How does a binder hold on to a surface where oily and charged side chains lie side by side? Burying nonpolar groups is rewarding, but covering a charge strips away its water and calls for a polar partner. That is the problem posed by this largely helical site on a glyoxalase from Reichenbachiella, approached here with a nanobody. Every structure and binding effect below is computed, and none has been measured.

The target sequence: MVELRPEIPVATTRRSGEAERFQNGIIRPIVKLQHELVMALVAKEKTFELAVVHAPNKEEYRNRIGIWLQKRPKIKNQLLGVIVGMMTLEELSGYHLHYNEYNKRIIQILVTRIADTLYKVVV

The starting nanobody: QVQLQESGGGLVQAGGSLRLSCAASGSISSMFFAGWYRQAPGKQREFVAISGTWMAKYAGSVKGRFTISRDNAKNTVYLQMNSLEPEDTAVYYCNVLTFTGGYWGQGTQVTVSA

The predicted pose of the binder on its target:
């Protein structure tokens, strides 16, 4: 593992970097870890199937997932909990410093991942 | 890691019926969507029917004649094809979308004679 250490990107600056580092270092790995659980929770929702079944393309499919989560705070908050629940206490403190922004980023990442995984062309 | 095996194709006279089956095996998570597509000689593959957990949808050309169903315990999807017409002649492909990816069967020939 140590001898396979990745090269650190030099493009990250302090001005652009804190939220991006949190997203890429904490949020995205947790989303990947929780992938199948997220898909199982989404796929069992009848309202999800109804929301996406008529989408004519992947862009519209993604848009409908976003709207579906906005209209369904119970499932939205459950998915957020699945991700946030895997954070350490130190990570959780960081998350709360920018709570609204990090929730938006988590939801955007989840919507894209759900669309990439569960998209089906029906036309 | 997932293999799909279609069966039930064959030769049938116009007005007849066939039932296609598609059994999924291997390292399968849950089937989310499962469906049928078909390709006639010289044409592009076209949608026939799809089943989710709660809904089914059909191409307009088969609505009322074809019925999709599934047995999640057996990881199997079915297509009941009634009132078959020569225009239904094609290779029928099963397609299954799981939580880890999409998979296609090798196809089964359906031939409807006049």
């Amino acid at each position: 593992m140590v001898e396979l250490r990745p090269e650190i990107p030099v493009a990250t600056t302090r001005r652009s970097g804190e939220a991006e580092r949190f997203q890429n270092g904490i949020i995205r790995p947790i989303v990947k870890l929780q992938h199948e659980l997220v898909m199982a929770l989404v796929a069992k929702e009848k309202t999800f199937e109804l929301a996406v079944v008529h989408a004519p393309n992947k862009e519209e499919y993604r848009n409908r997932i976003g709207i579906w989560l906005q209209k369904r705070p119970k499932i939205k908050n459950q998915l957020l909990g699945v991700i946030v629940g895997m954070m350490t206490l130190e990570e959780l403190s960081g998350y709360h410093l920018h709570y609204n922004e990090y929730n938006k980023r988590i939801i955007q990442i989840l919507v894209t991942r759900i669309a990439d995984t569960l998209y089906k062309v029906v036309v | 890691q997932v293999q799909l095996q279609e069966s039930g194709g064959g030769l049938v006279q116009a007005g007849g019926s066939l039932r296609l089956s598609c059994a999924a095996s291997g390292s399968i998570s849950s089937m989310f969507f499962a469906g049928w597509y078909r390709q006639a000689p010289g044409k592009q593959r076209e949608f026939v029917a799809i089943s989710g957990t709660w809904m089914a949808k059909y191409a307009g050309s088969v609505k009322g004649r074809f019925t999709i169903s599934r047995d999640n315990a057996k990881n199997t999807v079915y297509l009941q094809m009634n009132s078959l017409e020569p225009e239904d002649t094609a290779v029928y492909y099963c397609n299954v979308l799981t939580f880890t990816g999409g998979y296609w069967g090798q196809g089964t020939q359906v031939t409807v004679s006049a």

Numbering runs sequentially along each chain, without an antibody scheme. All replacements are in the nanobody, whose binding loops are CDR1, CDR2 and CDR3. Each variant is compared with the parent sequence, meaning the best design so far.

## Glycine at 32

What happens if F32G removes a side chain from CDR1? Predicted binding is much weaker, and the variant is dropped. The binder's Phe32 rests against the target's Ala43, Phe48, Glu49 and Leu118. With glycine, the complex cannot be modelled reliably, which suggests that this mostly nonpolar patch needs something to cover it.

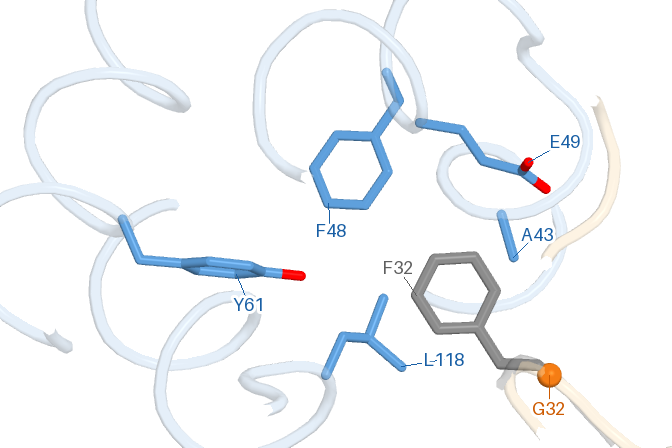
F32G is overlaid on the parent's pose near the target's Ala43, Phe48 and Leu118, with the old side chain gray, the new one orange and target residues blue. Here and below, any dashes link polar atoms that lie close in one sampled model; a bond that most other predictions lack is treated as absent in the text.

## Lysine at 99

How does F99K fare in CDR3? Predicted affinity falls sharply, and no dependable pose emerges. The parent's Phe99 lies on the target's Met39, Ala40 and Ala43 while its backbone hydrogen-bonds to His35. A flexible, charged lysine is probably a poor cover for that nonpolar face, even with the target's Glu36 nearby.

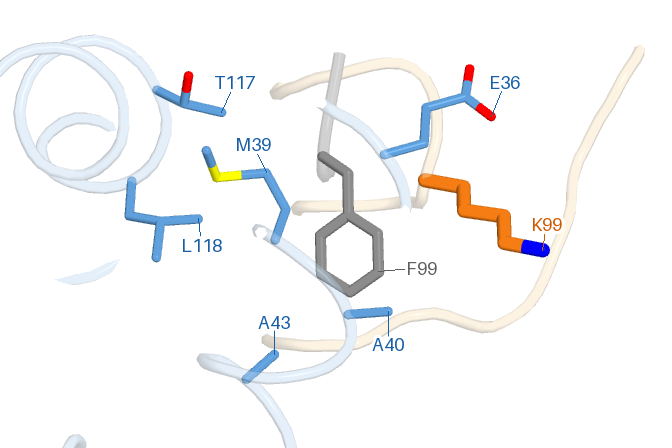
F99K is shown with the target's Glu36, Met39, Ala40 and Ala43.

## Leucines at 32 and 95

What about F32L+N95L, in CDR1 and CDR3? The pair is predicted to be very damaging, leaving the binder's placement uncertain. Besides exchanging the ring at 32, it removes the hydrogen bond from the binder's Asn95 to the target's Lys120, which leucine's side chain cannot make. Either change could be responsible.

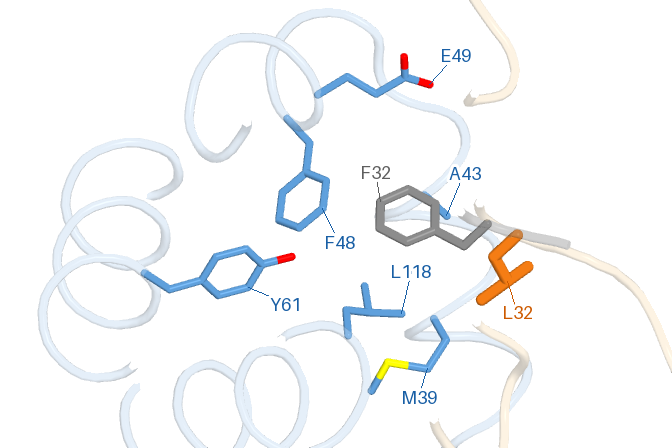
F32L is shown with the target's Ala43, Phe48, Glu49 and Leu118.

## Valine at 32

Where does F32V leave us? Predicted binding is stronger, and this becomes the parent sequence. Valine keeps the contacts with the target's Ala43 and Leu118 but gives up Phe48 and Glu49, and the binder's Phe99 also leaves Ala43. Fewer contacts can evidently serve better: perhaps a compact side chain covers the essential spot, as glycine cannot, while fitting more easily than a ring.

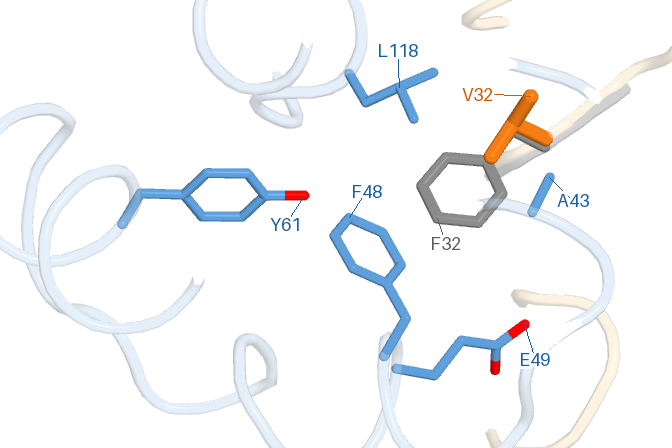
F32V is shown with the target's Ala43, Phe48, Glu49 and Leu118.

## Polar groups at 52, 97 and 99

Do G52S+L97N+F99T, spanning CDR2 and CDR3, help or hurt? Predicted affinity falls, so the parent stays. The binder's Ser52 gains a hydrogen bond to the target's Glu49, and Asn97 bonds to the target's Lys120 and Thr117 backbone. However, Asn97 abandons the target's Leu118, Thr99 loses Ala40, and binder residues 53 to 55 lose their backbone bonds to Glu49. The new bonds apparently do not repay these losses.

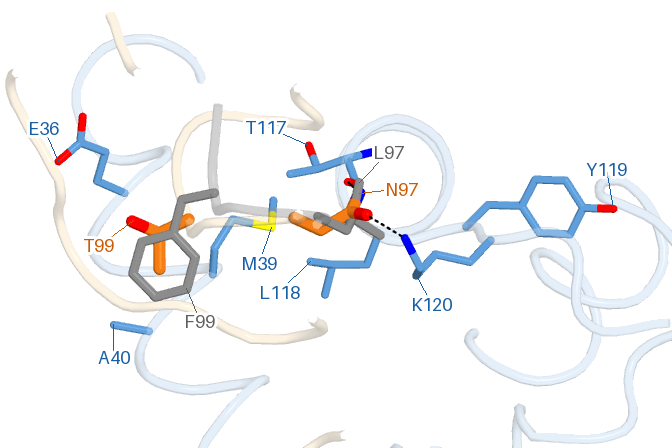
F99T and L97N are shown with the target's Met39, Ala40, Thr117, Leu118 and Lys120.

## CDR2 positions 53, 54 and 57

What should we expect from T53N+W54F+K57Y? The set is predicted to be advantageous and is carried forward. The binder's Asn53 adds a hydrogen bond to the backbone of the target's Ala43. Phe54 spreads over the target's Lys44 and Glu45 as well as Lys46 and Glu49, which the tryptophan already touched.

Where Lys57 only grazed the surface, Tyr57 hydrogen-bonds to the target's Glu49 and leans on it and on Val53, a contact the binder's Met55 gives up. Tyrosine plausibly suits this mixed spot by offering both ring and hydroxyl, though the three replacements cannot be credited separately.

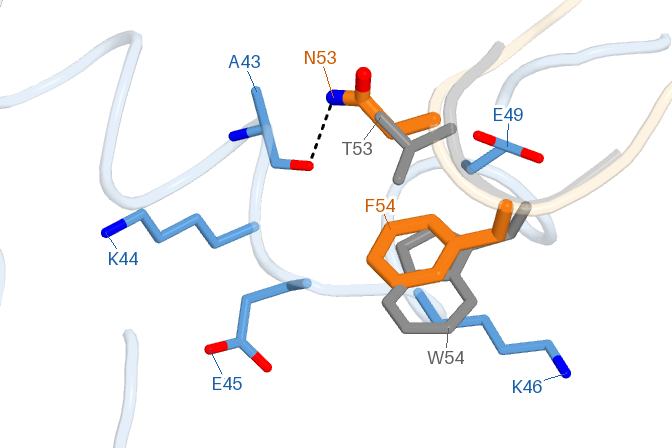
W54F and T53N are shown with the target's Ala43, Lys44, Glu45, Lys46 and Glu49.

## Tyrosine at 99

Does the added hydroxyl of F99Y matter? Predicted affinity rises, and Tyr99 joins the parent sequence. It retains phenylalanine's backbone bond to the target's His35 and its contacts with Met39 and Ala40, and now reaches Glu36 too. No new hydrogen bond appears, so the gain may come from covering more of the helix.

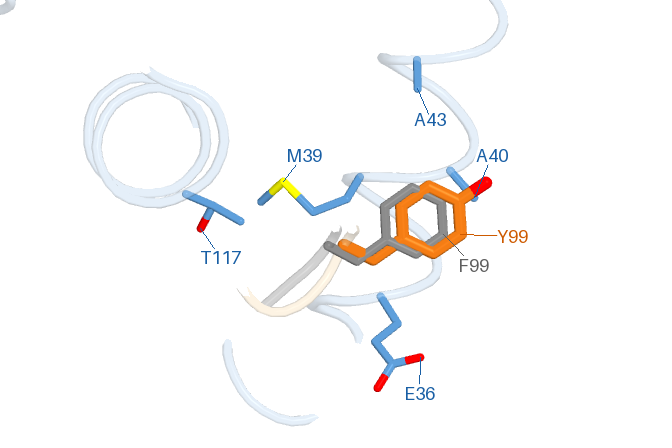
F99Y is shown with the target's Glu36, Met39 and Ala40.

## Positions 54, 57 and 100

How does the target receive F54R+Y57L+T100K? Predicted binding is far weaker, with no trustworthy pose, and the variant is set aside. In the parent, Phe54 and Tyr57 both lie against the target's Glu49, and Thr100 touches its Glu36. Positive charges might seem natural partners for those glutamates, but this set also sacrifices two rings and the tyrosine's hydrogen bond.

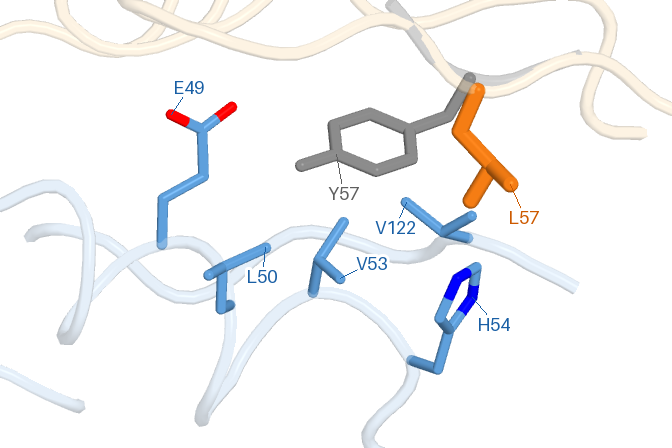
Y57L is overlaid on the parent's pose near the target's Glu49, Val53 and His54.

## Positions 56 and 97

What comes of A56T+L97V, in CDR2 and CDR3? Predicted binding is stronger, and both are kept. Neither alanine nor threonine at 56 has a lasting contact with the target. The binder's Val97 touches the target's Leu118 and Lys120 just as leucine did, while Thr100 slips off the target's Glu36. These contacts do not explain the gain.

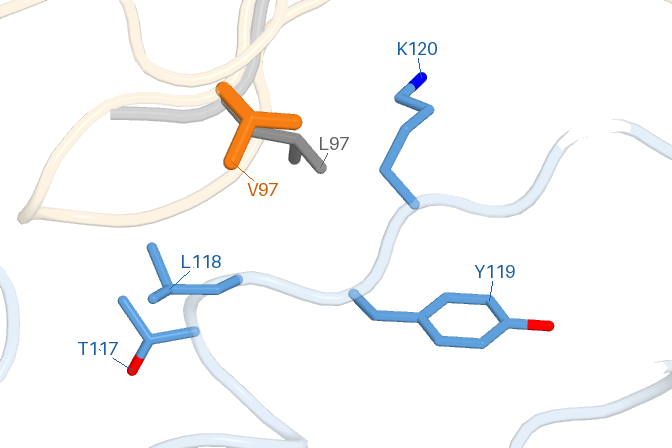
L97V is shown with the target's Thr117, Leu118 and Lys120.

## Positions 54, 98 and 101

And F54D+T98I+G101S? Predicted affinity drops steeply, and no convincing complex forms in the model. The parent's Thr98 and Gly101 only brush the target near Thr117, whereas Phe54 covers a broad stretch that includes the target's Glu45 and Glu49. Aspartate there would trade a ring for a like charge, a plausible but unisolated cause.

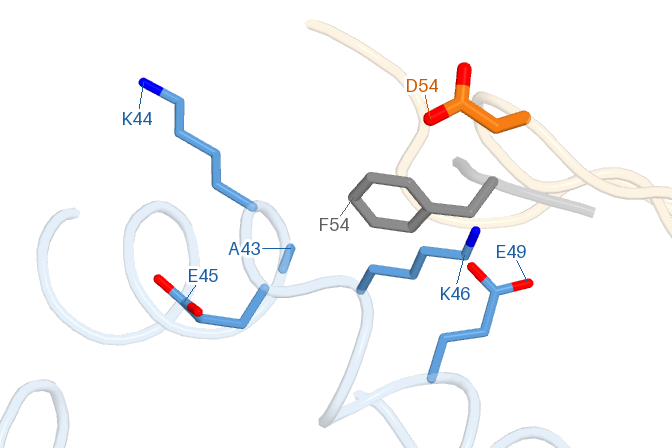
F54D is overlaid on the parent's pose near the target's Lys44, Glu45, Lys46 and Glu49.

## Positions 52 and 98

What do G52A+T98L do in CDR2 and CDR3? They are predicted to be advantageous, giving a new parent sequence. The binder's Ala52 settles against the target's Glu49, which glycine hardly reached, while Leu98, like threonine, only skims Thr117 and Leu118.

Elsewhere, the binder's Met55 gains a backbone bond to Glu49, and its framework residues Tyr37 and Trp104 meet the target's Val123 and Val121, respectively. The binder's Phe33 leaves Glu49 and its Phe47 leaves Val122. The benefit may lie in this broader reseating.

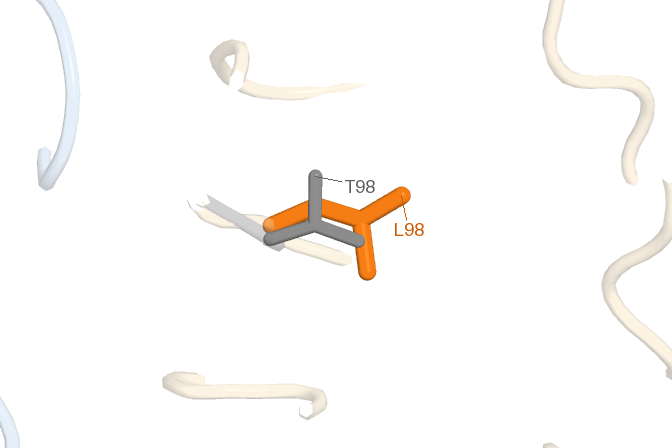
T98L is shown with no target residue close enough to be drawn.

## Positions 32, 55 and 98

What if V32F+M55L+L98T restores two starting residues and alters CDR2? Predicted binding is much weaker, so the parent stands. Phe32 adds the target's Met39 and Ala40 to valine's contacts, but Leu55 loses methionine's backbone bond to Glu49, and Thr98 stays peripheral. The binder's Tyr37 and Trp104 release the target's Val123 and Val121, while its Phe47 and Tyr57 pick up Val122. Extra contact at 32 is no guarantee of a better fit overall.

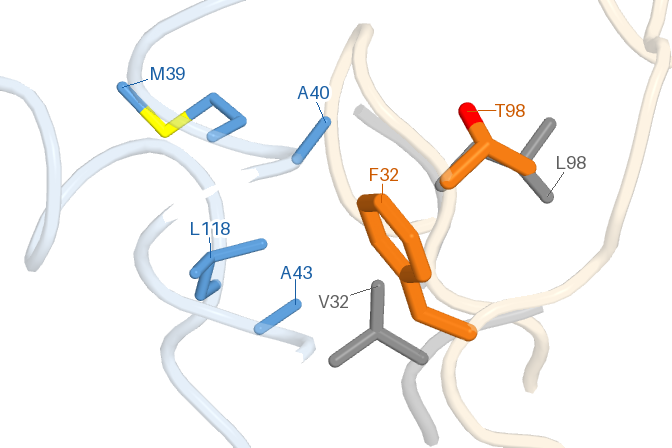
V32F and L98T are shown with the target's Met39, Ala40, Ala43 and Leu118.

## CDR3 positions 99 and 102

How do Y99L+G102D compare with the parent? They are predicted to be highly damaging and are not kept. Leu99 preserves tyrosine's hold on the target's His35, Met39 and Ala40 but misses Glu36. Asp102, like glycine, scarcely meets the target's Thr117. The binder's Asn53 loses its backbone bond to Glu49, and its Tyr37 leaves Val121 and Val123. New contacts with the target's Val122 and Glu49 apparently fail to compensate.

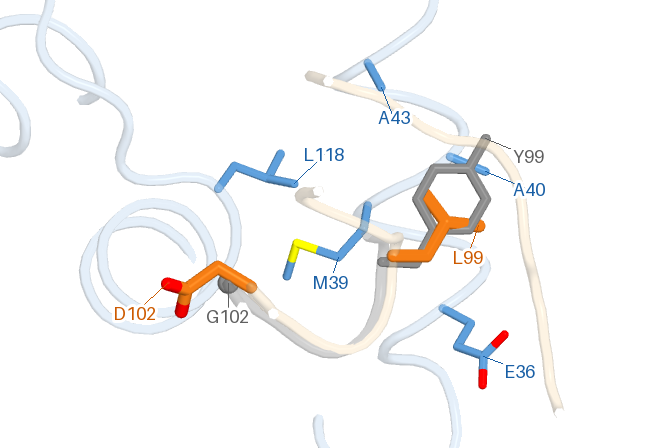
Y99L and G102D are shown with the target's Glu36, Met39 and Ala40.

## Isoleucine at 32

How much difference can one carbon make, in V32I? Predicted affinity falls a long way, and valine stays. Isoleucine still touches the target's Ala43 but loses Leu118. The binder's Tyr37 and Trp104 come off the target's Val121, and Tyr37 off Val123, as its Phe47 and Tyr57 take up contacts around Val122. Even slight extra bulk seems to change how the nanobody sits.

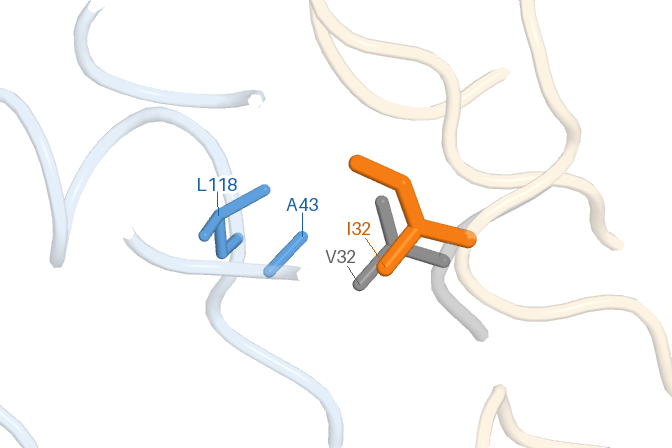
V32I is shown with the target's Ala43 and Leu118.

## Glutamate at 33

What is the effect of F33E in CDR1? Predicted binding is far weaker, with no reliable pose, so it is discarded. The binder's Phe33 lies against the target's Lys120, which might invite a salt bridge. But much of a lysine side chain is hydrocarbon, and a ring probably suits it better here than a partly buried carboxylate.

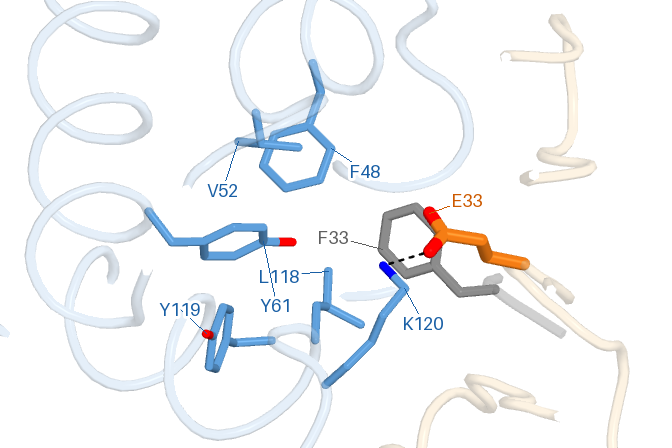
F33E is shown with the target's Phe48, Leu118, Tyr119 and Lys120.

## CDR3 positions 99 and 100

What follows from Y99R+T100Y? Predicted affinity falls heavily, the pose becomes uncertain, and the parent is retained. Tyr99 covers the target's Glu36, Met39 and Ala40, while Thr100 is only at the fringe. Arginine may mismatch that face as lysine appears to, although the new ring at 100 could also contribute.

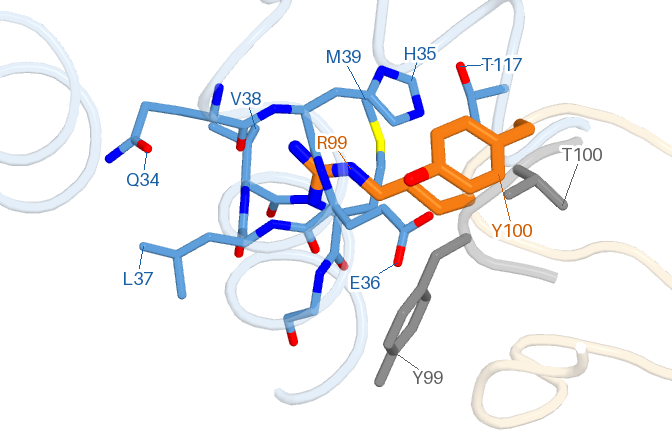
Y99R and T100Y are overlaid on the parent's pose near the target's His35, Glu36, Met39 and Ala40.

## Positions 50, 98 and 99

Where do I50W+L98P+Y99E lead? The combination is predicted to be severely damaging and yields no credible pose. Tryptophan may crowd the target's Lys120, which the binder's Ile50 touches. Proline constrains the backbone beside the bond to the target's His35, and glutamate at 99 brings a like charge toward its Glu36. Any of these could contribute.

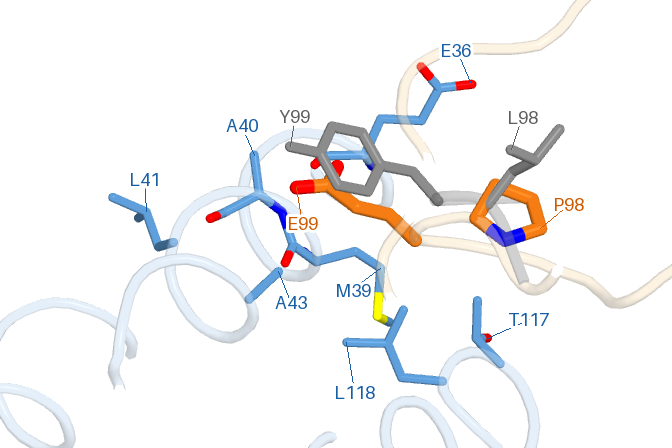
Y99E and L98P are overlaid on the parent's pose near the target's Glu36, Met39, Ala40 and Leu118.

## What this target asks of a binder

The best design carries F32V+G52A+T53N+W54F+A56T+K57Y+L97V+T98L+F99Y. Its predicted binding is much stronger than that of the starting nanobody, and its interface is modelled with confidence.

Its sequence: QVQLQESGGGLVQAGGSLRLSCAASGSISSMVFAGWYRQAPGKQREFVAISANFMTYYAGSVKGRFTISRDNAKNTVYLQMNSLEPEDTAVYYCNVVLYTGGYWGQGTQVTVSA

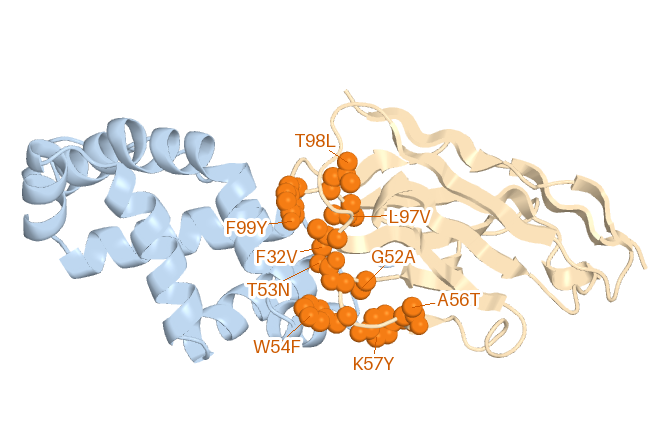
The whole final complex is shown with the target pale blue, the binder pale orange and side chains that differ from the start as orange spheres.

The predictions favor valine at binder position 32, against the target's Ala43 and Leu118, and tyrosine at 99, across its Glu36, Met39 and Ala40 with a backbone bond to His35. They favor phenylalanine at 33 against the target's Lys120, accompanied in the best design by nonpolar Ile50 on that lysine and Val97 on Leu118.

In CDR2, the favored arrangement surrounds the target's Glu49 with a small Ala52, backbone bonds from positions 53 to 55, a ring at 54 and a hydrogen-bonding tyrosine at 57, though these were tested only in groups. The binder's framework Tyr37 and Trp104 complete the interface on the target's Val121, with Tyr37 also on Val123.

The predictions disfavor emptying or enlarging position 32, and gaining side-chain hydrogen bonds at the expense of nonpolar contacts and backbone bonds. They also disfavor exchanging the rings at 33, 54 or 99 for charges, even when an opposite charge lies nearby on the target.